# Antibody variants against the PRD domain of the anthrax toxin expression regulator

The target is the PRD domain of the anthrax toxin expression trans-acting positive regulator from Bacillus anthracis.

Target sequence: PFPYINKQNITDLINKMEKILNVQMYTYSKHKLCVLFAITISRLLSGNTIDNVSGLILVNKNDDHYKTVASITSELQNSFGVTLHETEISFLALALLLSLGNSITT

Starting antibody Fv, numbered sequentially along each chain: VH: QVQLVQSGAEVKKPGASVKVSCKASGYDFTSGFINWMRQAPGQGLEWMGWIQPYNGTTTYADKFQGRVTFTLDTSISTAYMELSRLRSDDTAVYYCARGPTITPRKDAGKWGQGTLVTVSS VL: DVVMTQSPLSLPVTLGQPASISCRSSQSLLSLGGYSFLHWYLQKPGQSPQLLIYLVSKRYWGVPDRFSGSGSGTDFTLKISRVEAEDVGVYYCMQRVNGPRTFGQGTKLEIK

Predicted structure:
């Protein structure tokens, strides 16, 4: 399903986001987040970007999750040869928020 | 184990600048955020912004945009807040705090002891 | 900015009696994940603020079970079932829905 996508590189990015946020996700939620990142990277490698879609609720760029994904965007782009625009960052931030909401340990 | 130790009280004149330090220990300094808050005498808490020690990224509350600067010295695990063009209504206790970010971990809600900054003519 | 409004601002209470503090936000604090990023802090006299309740209703480490939080949307409540002398101080609610944090004005709890 995800040829040419190195899962360890995605896992490394997720670990950095955990460090930035000072959180630890359950393995299940971390795996689901890894898959969502791989889907996004696969779409971008195929030239299929998310258009500006009315009615889609996305994470605000002032939100902690958005800022966290933005923090690793340069590394993601370099590692996979893709370009992330604000809408894609916002979508990955939503994925991060939902993954943390389902599995955050204290 | 987690500690945030702030610099001592300061007295400043209007128009001057102040730089408050916040030395962290007991954890990986690059993890989490450092928030800055202040509390004027007899008043409530006011958030000034935060810095991510991981990469130096800052967010400033609108009220302080243009007057406040957050910096780091990662070699000594220390964050700094500098407030310029001081006015008498900047008299307050200034706090640094680690977290909370999204949900507080046991050690993620730690606050510094506070630094009193007095601005008087 | 999200404005947080607390009431009462002053709360004299007899030892052993219950206390209730209200916090209202100018907009909903409910996130897409079903959480409300609403926290309560206690600042005891002469001390830094300390976290008491997070995510509306969850007690932080070491917080006695006589403290409870509730609410949803824009209306939140902190309750103390039996006030003790060490509960004296100023209580703040705080939100962080969109990243920027804002605090309520504070509620000063004192023993009468």
């Amino acid at each position: 399903p995800f040829p040419y996508i190195n899962k360890q590189n995605i896992t490394d990015l997720i670990n950095k986001m955990e460090k930035i946020l000072n959180v630890q996700m359950y393995t299940y939620s971390k795996h689901k987040l890894c898959v969502l990142f791989a889907i996004t990277i696969s779409r971008l490698l195929s030239g299929n970007t998310i258009d500006n879609v009315s009615g889609l609720i996305l994470v605000n760029k002032n939100d902690d999750h958005y800022k966290t994904v933005a923090s690793i965007t340069s590394e993601l782009q370099n590692s996979f040869g893709v370009t992330l625009h604000e809408t894609e960052i916002s979508f990955l931030a939503l994925a991060l928020l939902l993954s943390l909401g389902n599995s955050i340990t204290t | 184990q987690v500690q945030l130790v702030q610099s001592g009280a300061e007295v400043k004149k209007p128009g001057a600048s102040v730089k408050v330090s916040c030395k962290a220990s007991g954890y990986d300094f690059t993890s989490g955020f450092i928030n800055w808050m202040r509390q004027a005498p007899g008043q409530g808490l006011e958030w000034m912004g935060w810095i991510q020690p991981y990469n130096g990224t800052t967010t400033y509350a609108d009220k302080f945009q243009g007057r406040v600067t957050f910096t780091l010295d990662t070699s000594i695990s220390t964050a700094y807040m500098e407030l310029s063009r001081l006015r008498s209504d900047d008299t307050a206790v200034y706090y640094c705090a680690r977290g909370p970010t999204i949900t507080p971990r046991k050690d993620a809600g730690k606050w510094g002891q506070g630094t009193l900054v007095t601005v008087s003519s | 900015d999200v404005v947080m409004t607390q009431s009462p601002l002053s709360l004299p209470v007899t030892l052993g009696q219950p206390a209730s503090i209200s916090c209202r936000s100018s907009q909903s604090l409910l996130s897409l994940g079903g959480y409300s990023f609403l926290h309560w802090y206690l600042q005891k006299p002469g001390q830094s603020p300390q976290l008491l309740i997070y995510l509306v209703s969850k007690r932080y480490w070491g917080v006695p079970d006589r403290f409870s939080g509730s609410g949803s949307g824009t209306d939140f409540t902190l309750k103390i079932s039996r006030v003790e002398a060490e509960d004296v101080g100023v209580y703040y609610c705080m939100q962080r829905v969109n990243g920027p944090r804002t605090f309520g004005q504070g509620t000063k709890l004192e023993i009468k």

All structures and binding effects here are computational predictions, not experimental measurements.

1. Does heavy R105N make the antibody a weaker binder? Result: Yes, it is predicted to be weaker than the start, which remains the running best. Heavy Arg105 in CDR-H3 only brushes target Asn22, Val23 and Gln24, yet with the shorter, neutral asparagine the complex cannot be modelled reliably. Such faint contacts do not explain the loss.

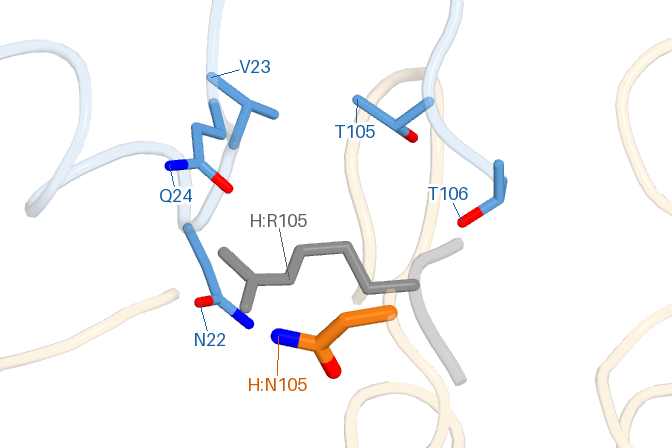
Heavy R105N, with the old side chain in gray, the new one in orange, and target residues including Asn22, Val23 and Gln24 in blue. Each close-up shows one of several predicted models, with close polar atoms joined by dashes; the description keeps to bonds found in a majority of the models.

2. Does heavy Y54Q damage the interface? Result: Yes, predicted binding suffers, so the tyrosine stays. Heavy Tyr54 in CDR-H2 rests against target Lys16, Lys19 and Ile20, while the glutamine variant has no dependable placement. A broad ring probably covers the isoleucine and the lysines' hydrocarbon stems better than a flexible amide can.

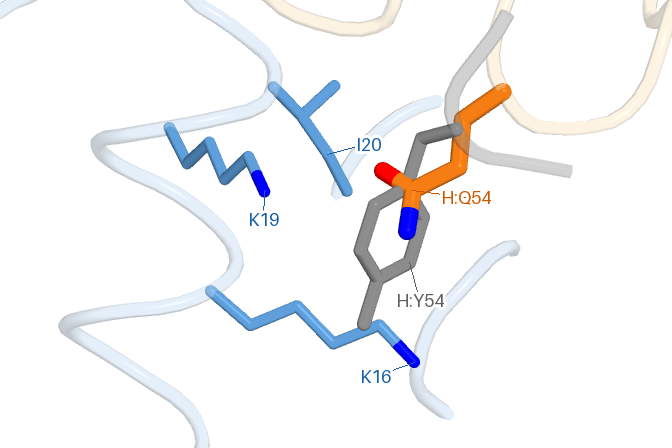
Heavy Y54Q beside target Lys16, Lys19 and Ile20.

3. Should light R101N be a priority when choosing which binders to make? Result: No, predicted binding falls, and the mutation is dropped. Light Arg101 in CDR-L3 forms a salt bridge with target Asp64. Asparagine has neither the charge nor the reach to replace it, which may be why this variant's binding arrangement is uncertain.

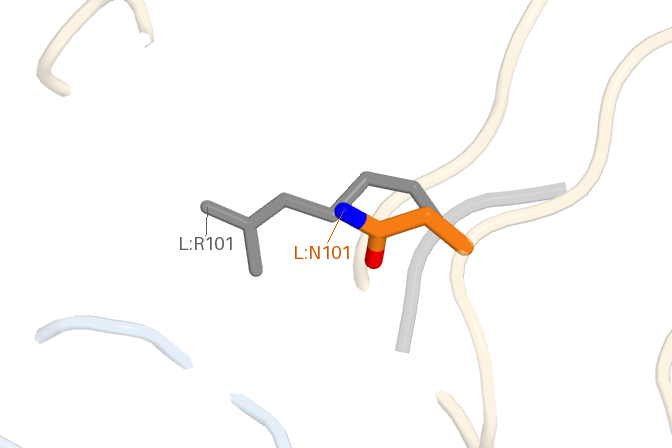
Light R101N, with the old binder laid onto the new pose and no target residue close enough to draw.

4. With heavy R98S, light W61L and light N98Y, does the antibody become less sticky toward the target? Result: Yes, it is predicted to be less sticky, and none is kept. Beforehand, heavy Arg98 in CDR-H3 grazes target Asn22, light Asn98 in CDR-L3 skims target Asn60, Asn62 and Asp63, and light Trp61 in CDR-L2 has no consistent partner. The variant gives no trustworthy structure, and the blame cannot be assigned to one mutation.

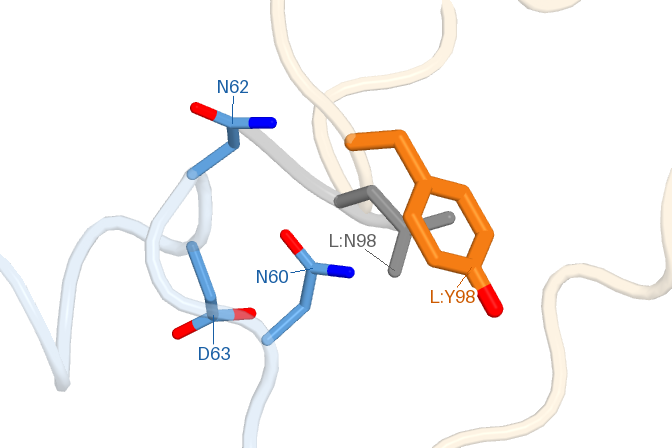
Light N98Y beside target Asn60, Asn62 and Asp63.

5. Is it true that heavy T30N binds more poorly than the running best? Result: Yes, according to the prediction, so the start stays in place. Heavy Thr30 in CDR-H1 hydrogen-bonds to target Lys19. Asparagine is also polar, but it may hold its amide at an unsuitable distance. The new model is too uncertain to confirm that.

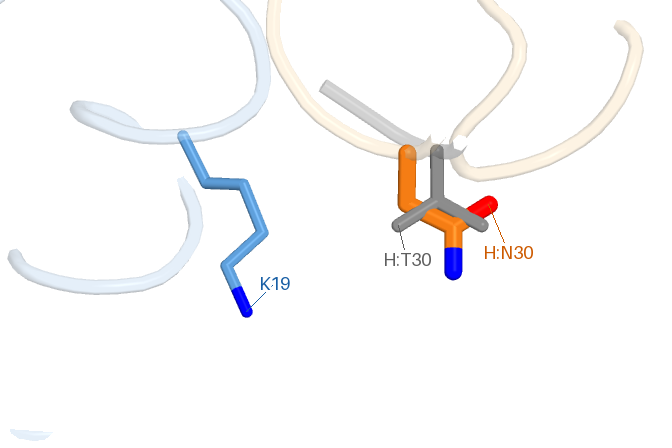
Heavy T30N beside target Lys19.

6. How does binding shift, if at all, with light Y35L, W61Q and V97H? Result: Predicted binding shifts sharply upward, and all three enter the running best. In CDR-L1, light Tyr35 lies against target Gly101 and hydrogen-bonds to its backbone. Leucine gives up that bond but touches both Gly101 and target Ile104, suggesting that a nonpolar side chain suits this patch. Light residue 61 stays clear of the target, and light residue 97 in CDR-L3 loses a faint contact with target Asp63.

The heavy chain adjusts too. Its Ser31 and Asp107 gain hydrogen bonds to target Asn22, and its Thr103 gains one to the backbone of target Gln24. Heavy Gln52 loses its bond to target Ser71, and heavy Thr101 leaves target Leu21. No single mutation can take the credit.

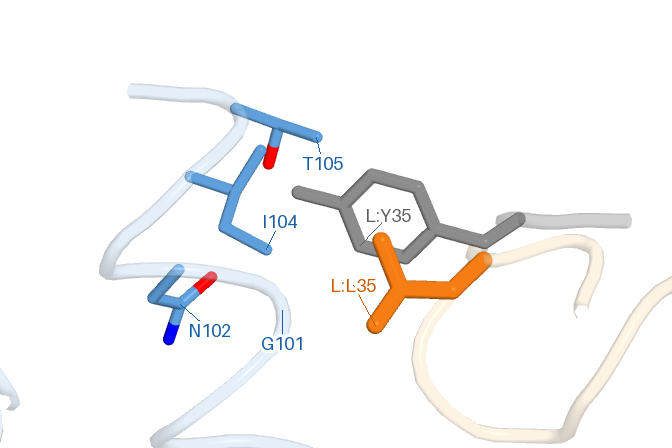
Light Y35L beside target Gly101, Asn102, Ile104 and Thr105.

7. Do heavy G32N and T101I make the antibody a weaker binder? Result: Yes, far weaker in the prediction, and both are discarded. Heavy Gly32 in CDR-H1 makes backbone-to-backbone hydrogen bonds with target Lys19 and Ile20. Heavy Thr101 in CDR-H3 sits against target Asn22 and bonds to its backbone. The variant cannot be placed with confidence. Adding a side chain at the glycine may crowd the backbones, and isoleucine lacks threonine's hydroxyl, but either or both could be responsible.

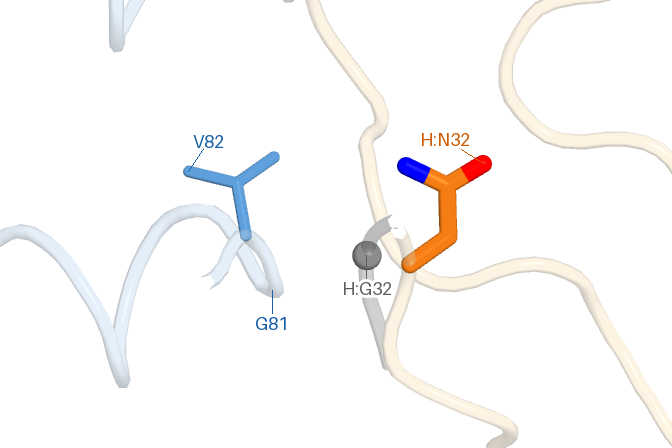
Heavy G32N, with the old binder laid onto the new pose and target Gly81 and Val82 drawn.

8. Do heavy T103D and light L35R harm the interface? Result: Yes, binding is expected to suffer, so neither carries forward. Heavy Asp103 in CDR-H3 keeps threonine's bond to the backbone of target Gln24 and adds contact with target Val23 and Ile104. Light Arg35 stays on target Gly101 but trades Ile104 for a bond to the backbone of target Leu97. Hydrogen bonds around target Ile20 and Asn22 also rearrange. Placing charges beside nonpolar residues may cost more than the new contacts return.

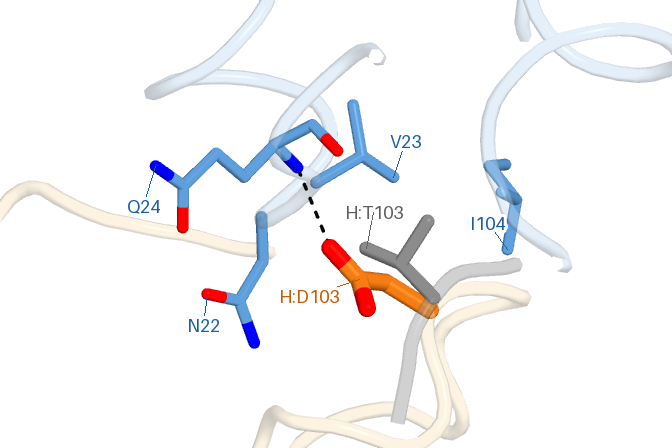
Heavy T103D beside target Asn22, Val23, Gln24 and Ile104.

9. Does heavy R98Y deserve priority? Result: No, computed binding falls, and arginine stays. Tyrosine turns a glancing contact with target Asn22 into a hydrogen bond, but heavy Ser31 and Thr101 lose their own bonds to that residue. Heavy Tyr54 also shifts from target Lys19 toward target Ile72 and Glu75. The new bond seems to come at the expense of its neighbors.

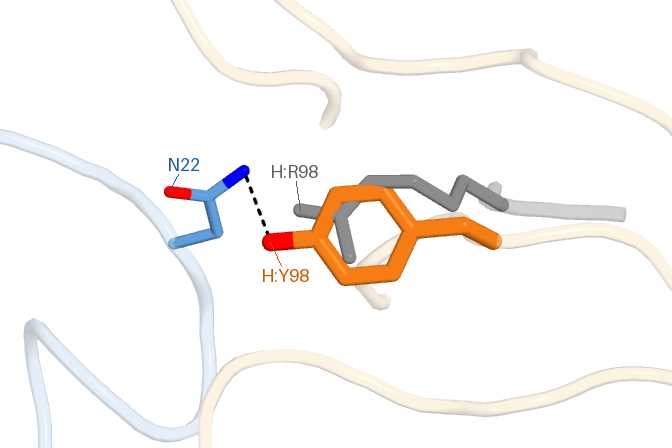
Heavy R98Y beside target Asn22.

10. With heavy Q52L and light L35T, does the antibody become less sticky? Result: Yes, it is modelled as less sticky, leaving the running best unchanged. In CDR-H2, heavy Leu52 leans on target Ile20 just as glutamine does. The smaller, polar light Thr35 loses target Ile104 and hardly reaches target Gly101. Heavy Phe33, Tyr54 and Ile102 lose some packing as well, which new bonds from light Lys58 to target Ser103 and Thr105 apparently fail to offset.

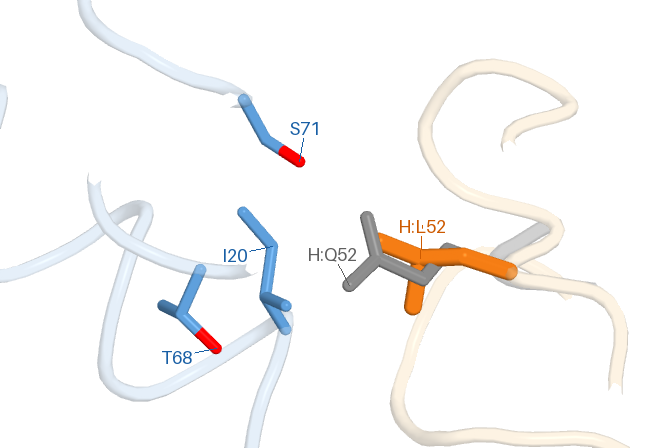
Heavy Q52L beside target Ile20, Thr68 and Ser71.

11. Does heavy T103F bind more poorly than the running best? Result: Yes, it is predicted to, so threonine remains. Phenylalanine settles against target Leu100, Ser103 and Thr106 but gives up the bond to the backbone of target Gln24. Heavy Arg105 and Asp107 lose their bonds to target Asn22, and heavy Ile102 leaves target Ile104. The ring probably disturbs a loop arrangement worth more than its added packing.

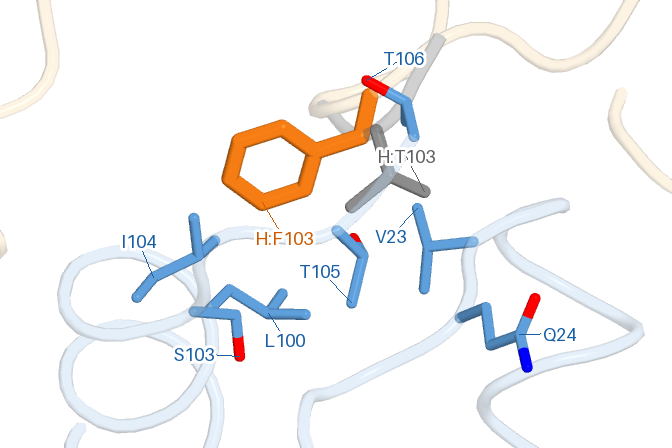
Heavy T103F with target residues including Gln24, Leu100, Ser103 and Thr106.

12. How does binding shift, if at all, with light L35F and K58R? Result: Predicted binding shifts upward, and both join the running best. Light Phe35 keeps leucine's contacts with target Gly101 and Ile104 and extends to target Leu97, which light Phe37 releases. In CDR-L2, light Arg58 only brushes target Ile104, as lysine does. Wider nonpolar coverage by the ring is a plausible explanation, though the two mutations are not tested separately.

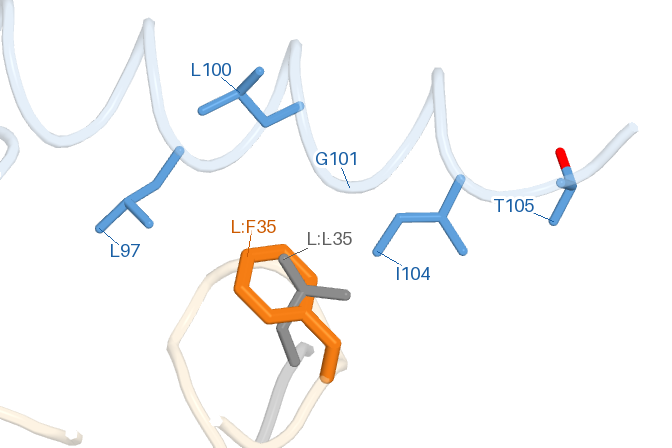
Light L35F with target residues including Leu97, Gly101 and Ile104.

13. Does heavy N55Y make the antibody a weaker binder? Result: No, it is predicted to be stronger and becomes the running best. Heavy Asn55 in CDR-H2 hydrogen-bonds to target Ser71, whereas tyrosine spreads across target Ile20, Ser71 and Ile72. Covering these helical isoleucines appears to outweigh the lost bond. Elsewhere, heavy Arg105 gains packing against target Val23, and light Asn98 forms a backbone hydrogen bond with target Asp63.

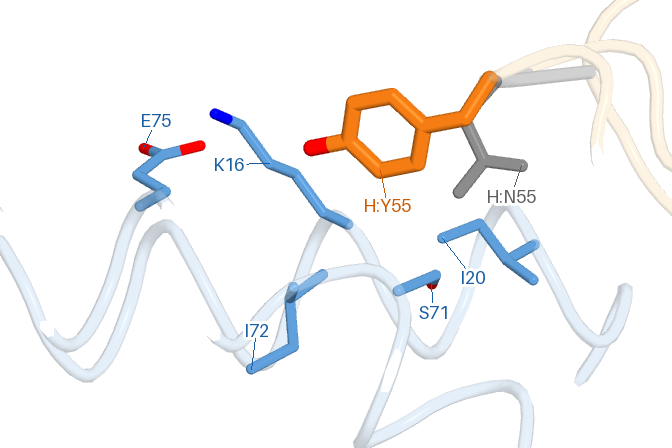
Heavy N55Y with target residues including Ile20, Ser71 and Ile72.

14. Do heavy Q52F and T59Q damage the interface? Result: Yes, predicted binding suffers greatly, and neither CDR-H2 mutation is kept. Heavy Phe52 touches target Ile20 and Lys67 but cannot make glutamine's bond to the Ile20 backbone. Heavy Gln59 loses threonine's bond to Lys67 and merely skims target Asn62. Heavy Ser31 and Gly32 also lose bonds to the target backbone at Lys19 and Ile20, respectively. These lost hydrogen bonds may explain the drop, although each mutation's share is unknown.

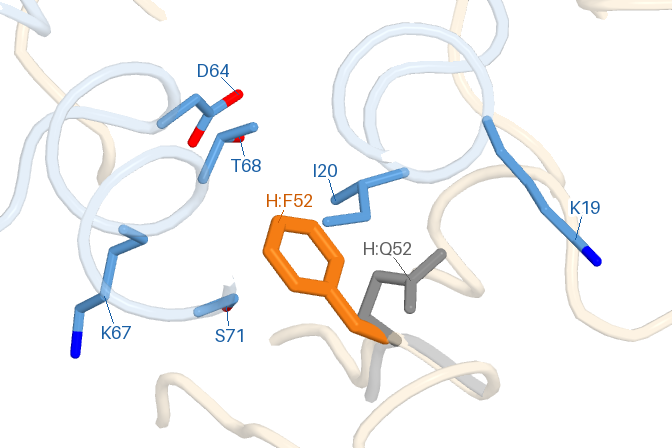
Heavy Q52F with target residues including Lys19, Ile20 and Lys67.

The overall best is variant 13, predicted to bind far better than the start. It carries heavy N55Y and light Y35F, K58R, W61Q and V97H.

Final sequence: VH: QVQLVQSGAEVKKPGASVKVSCKASGYDFTSGFINWMRQAPGQGLEWMGWIQPYYGTTTYADKFQGRVTFTLDTSISTAYMELSRLRSDDTAVYYCARGPTITPRKDAGKWGQGTLVTVSS VL: DVVMTQSPLSLPVTLGQPASISCRSSQSLLSLGGFSFLHWYLQKPGQSPQLLIYLVSRRYQGVPDRFSGSGSGTDFTLKISRVEAEDVGVYYCMQRHNGPRTFGQGTKLEIK

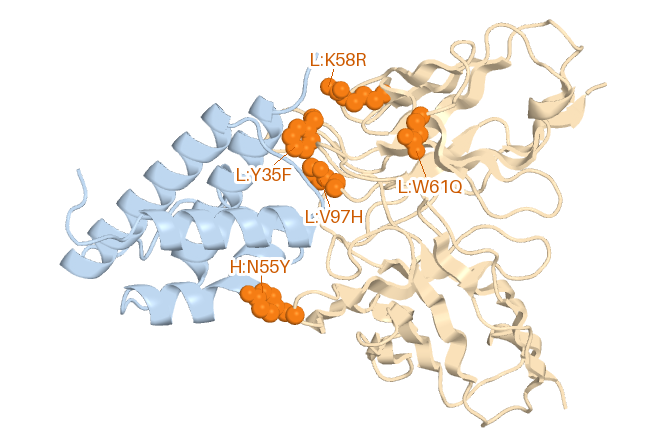
The final complex, with the target in pale blue, the antibody in pale orange, and side chains that differ from the start as orange spheres.

What does this target want from a binder? The predictions favor aromatic rings at heavy 54 and 55, covering target Ile20 and its surroundings. They also appear to favor a large nonpolar residue at light 35, against target Leu97, Gly101 and Ile104, though that position always changes alongside others. Heavy Phe33, Trp50 and Ile102 and light Leu32 supply further packing.

Polar contacts carry much of the rest. Light Arg96 and Arg101 pair with target Asp64, and heavy Asp28 pairs with target Lys19. Heavy Ser31, Gly32, Gln52, Thr101, Thr103 and Arg105 hydrogen-bond to the target backbone between Lys19 and Gln24. The predictions favor keeping glycine and these polar residues, along with heavy Thr30 and Arg98. They disfavor swapping light Arg101 or heavy Arg105 for a short neutral residue, and adding bulky rings that displace the hydrogen bonds along this stretch.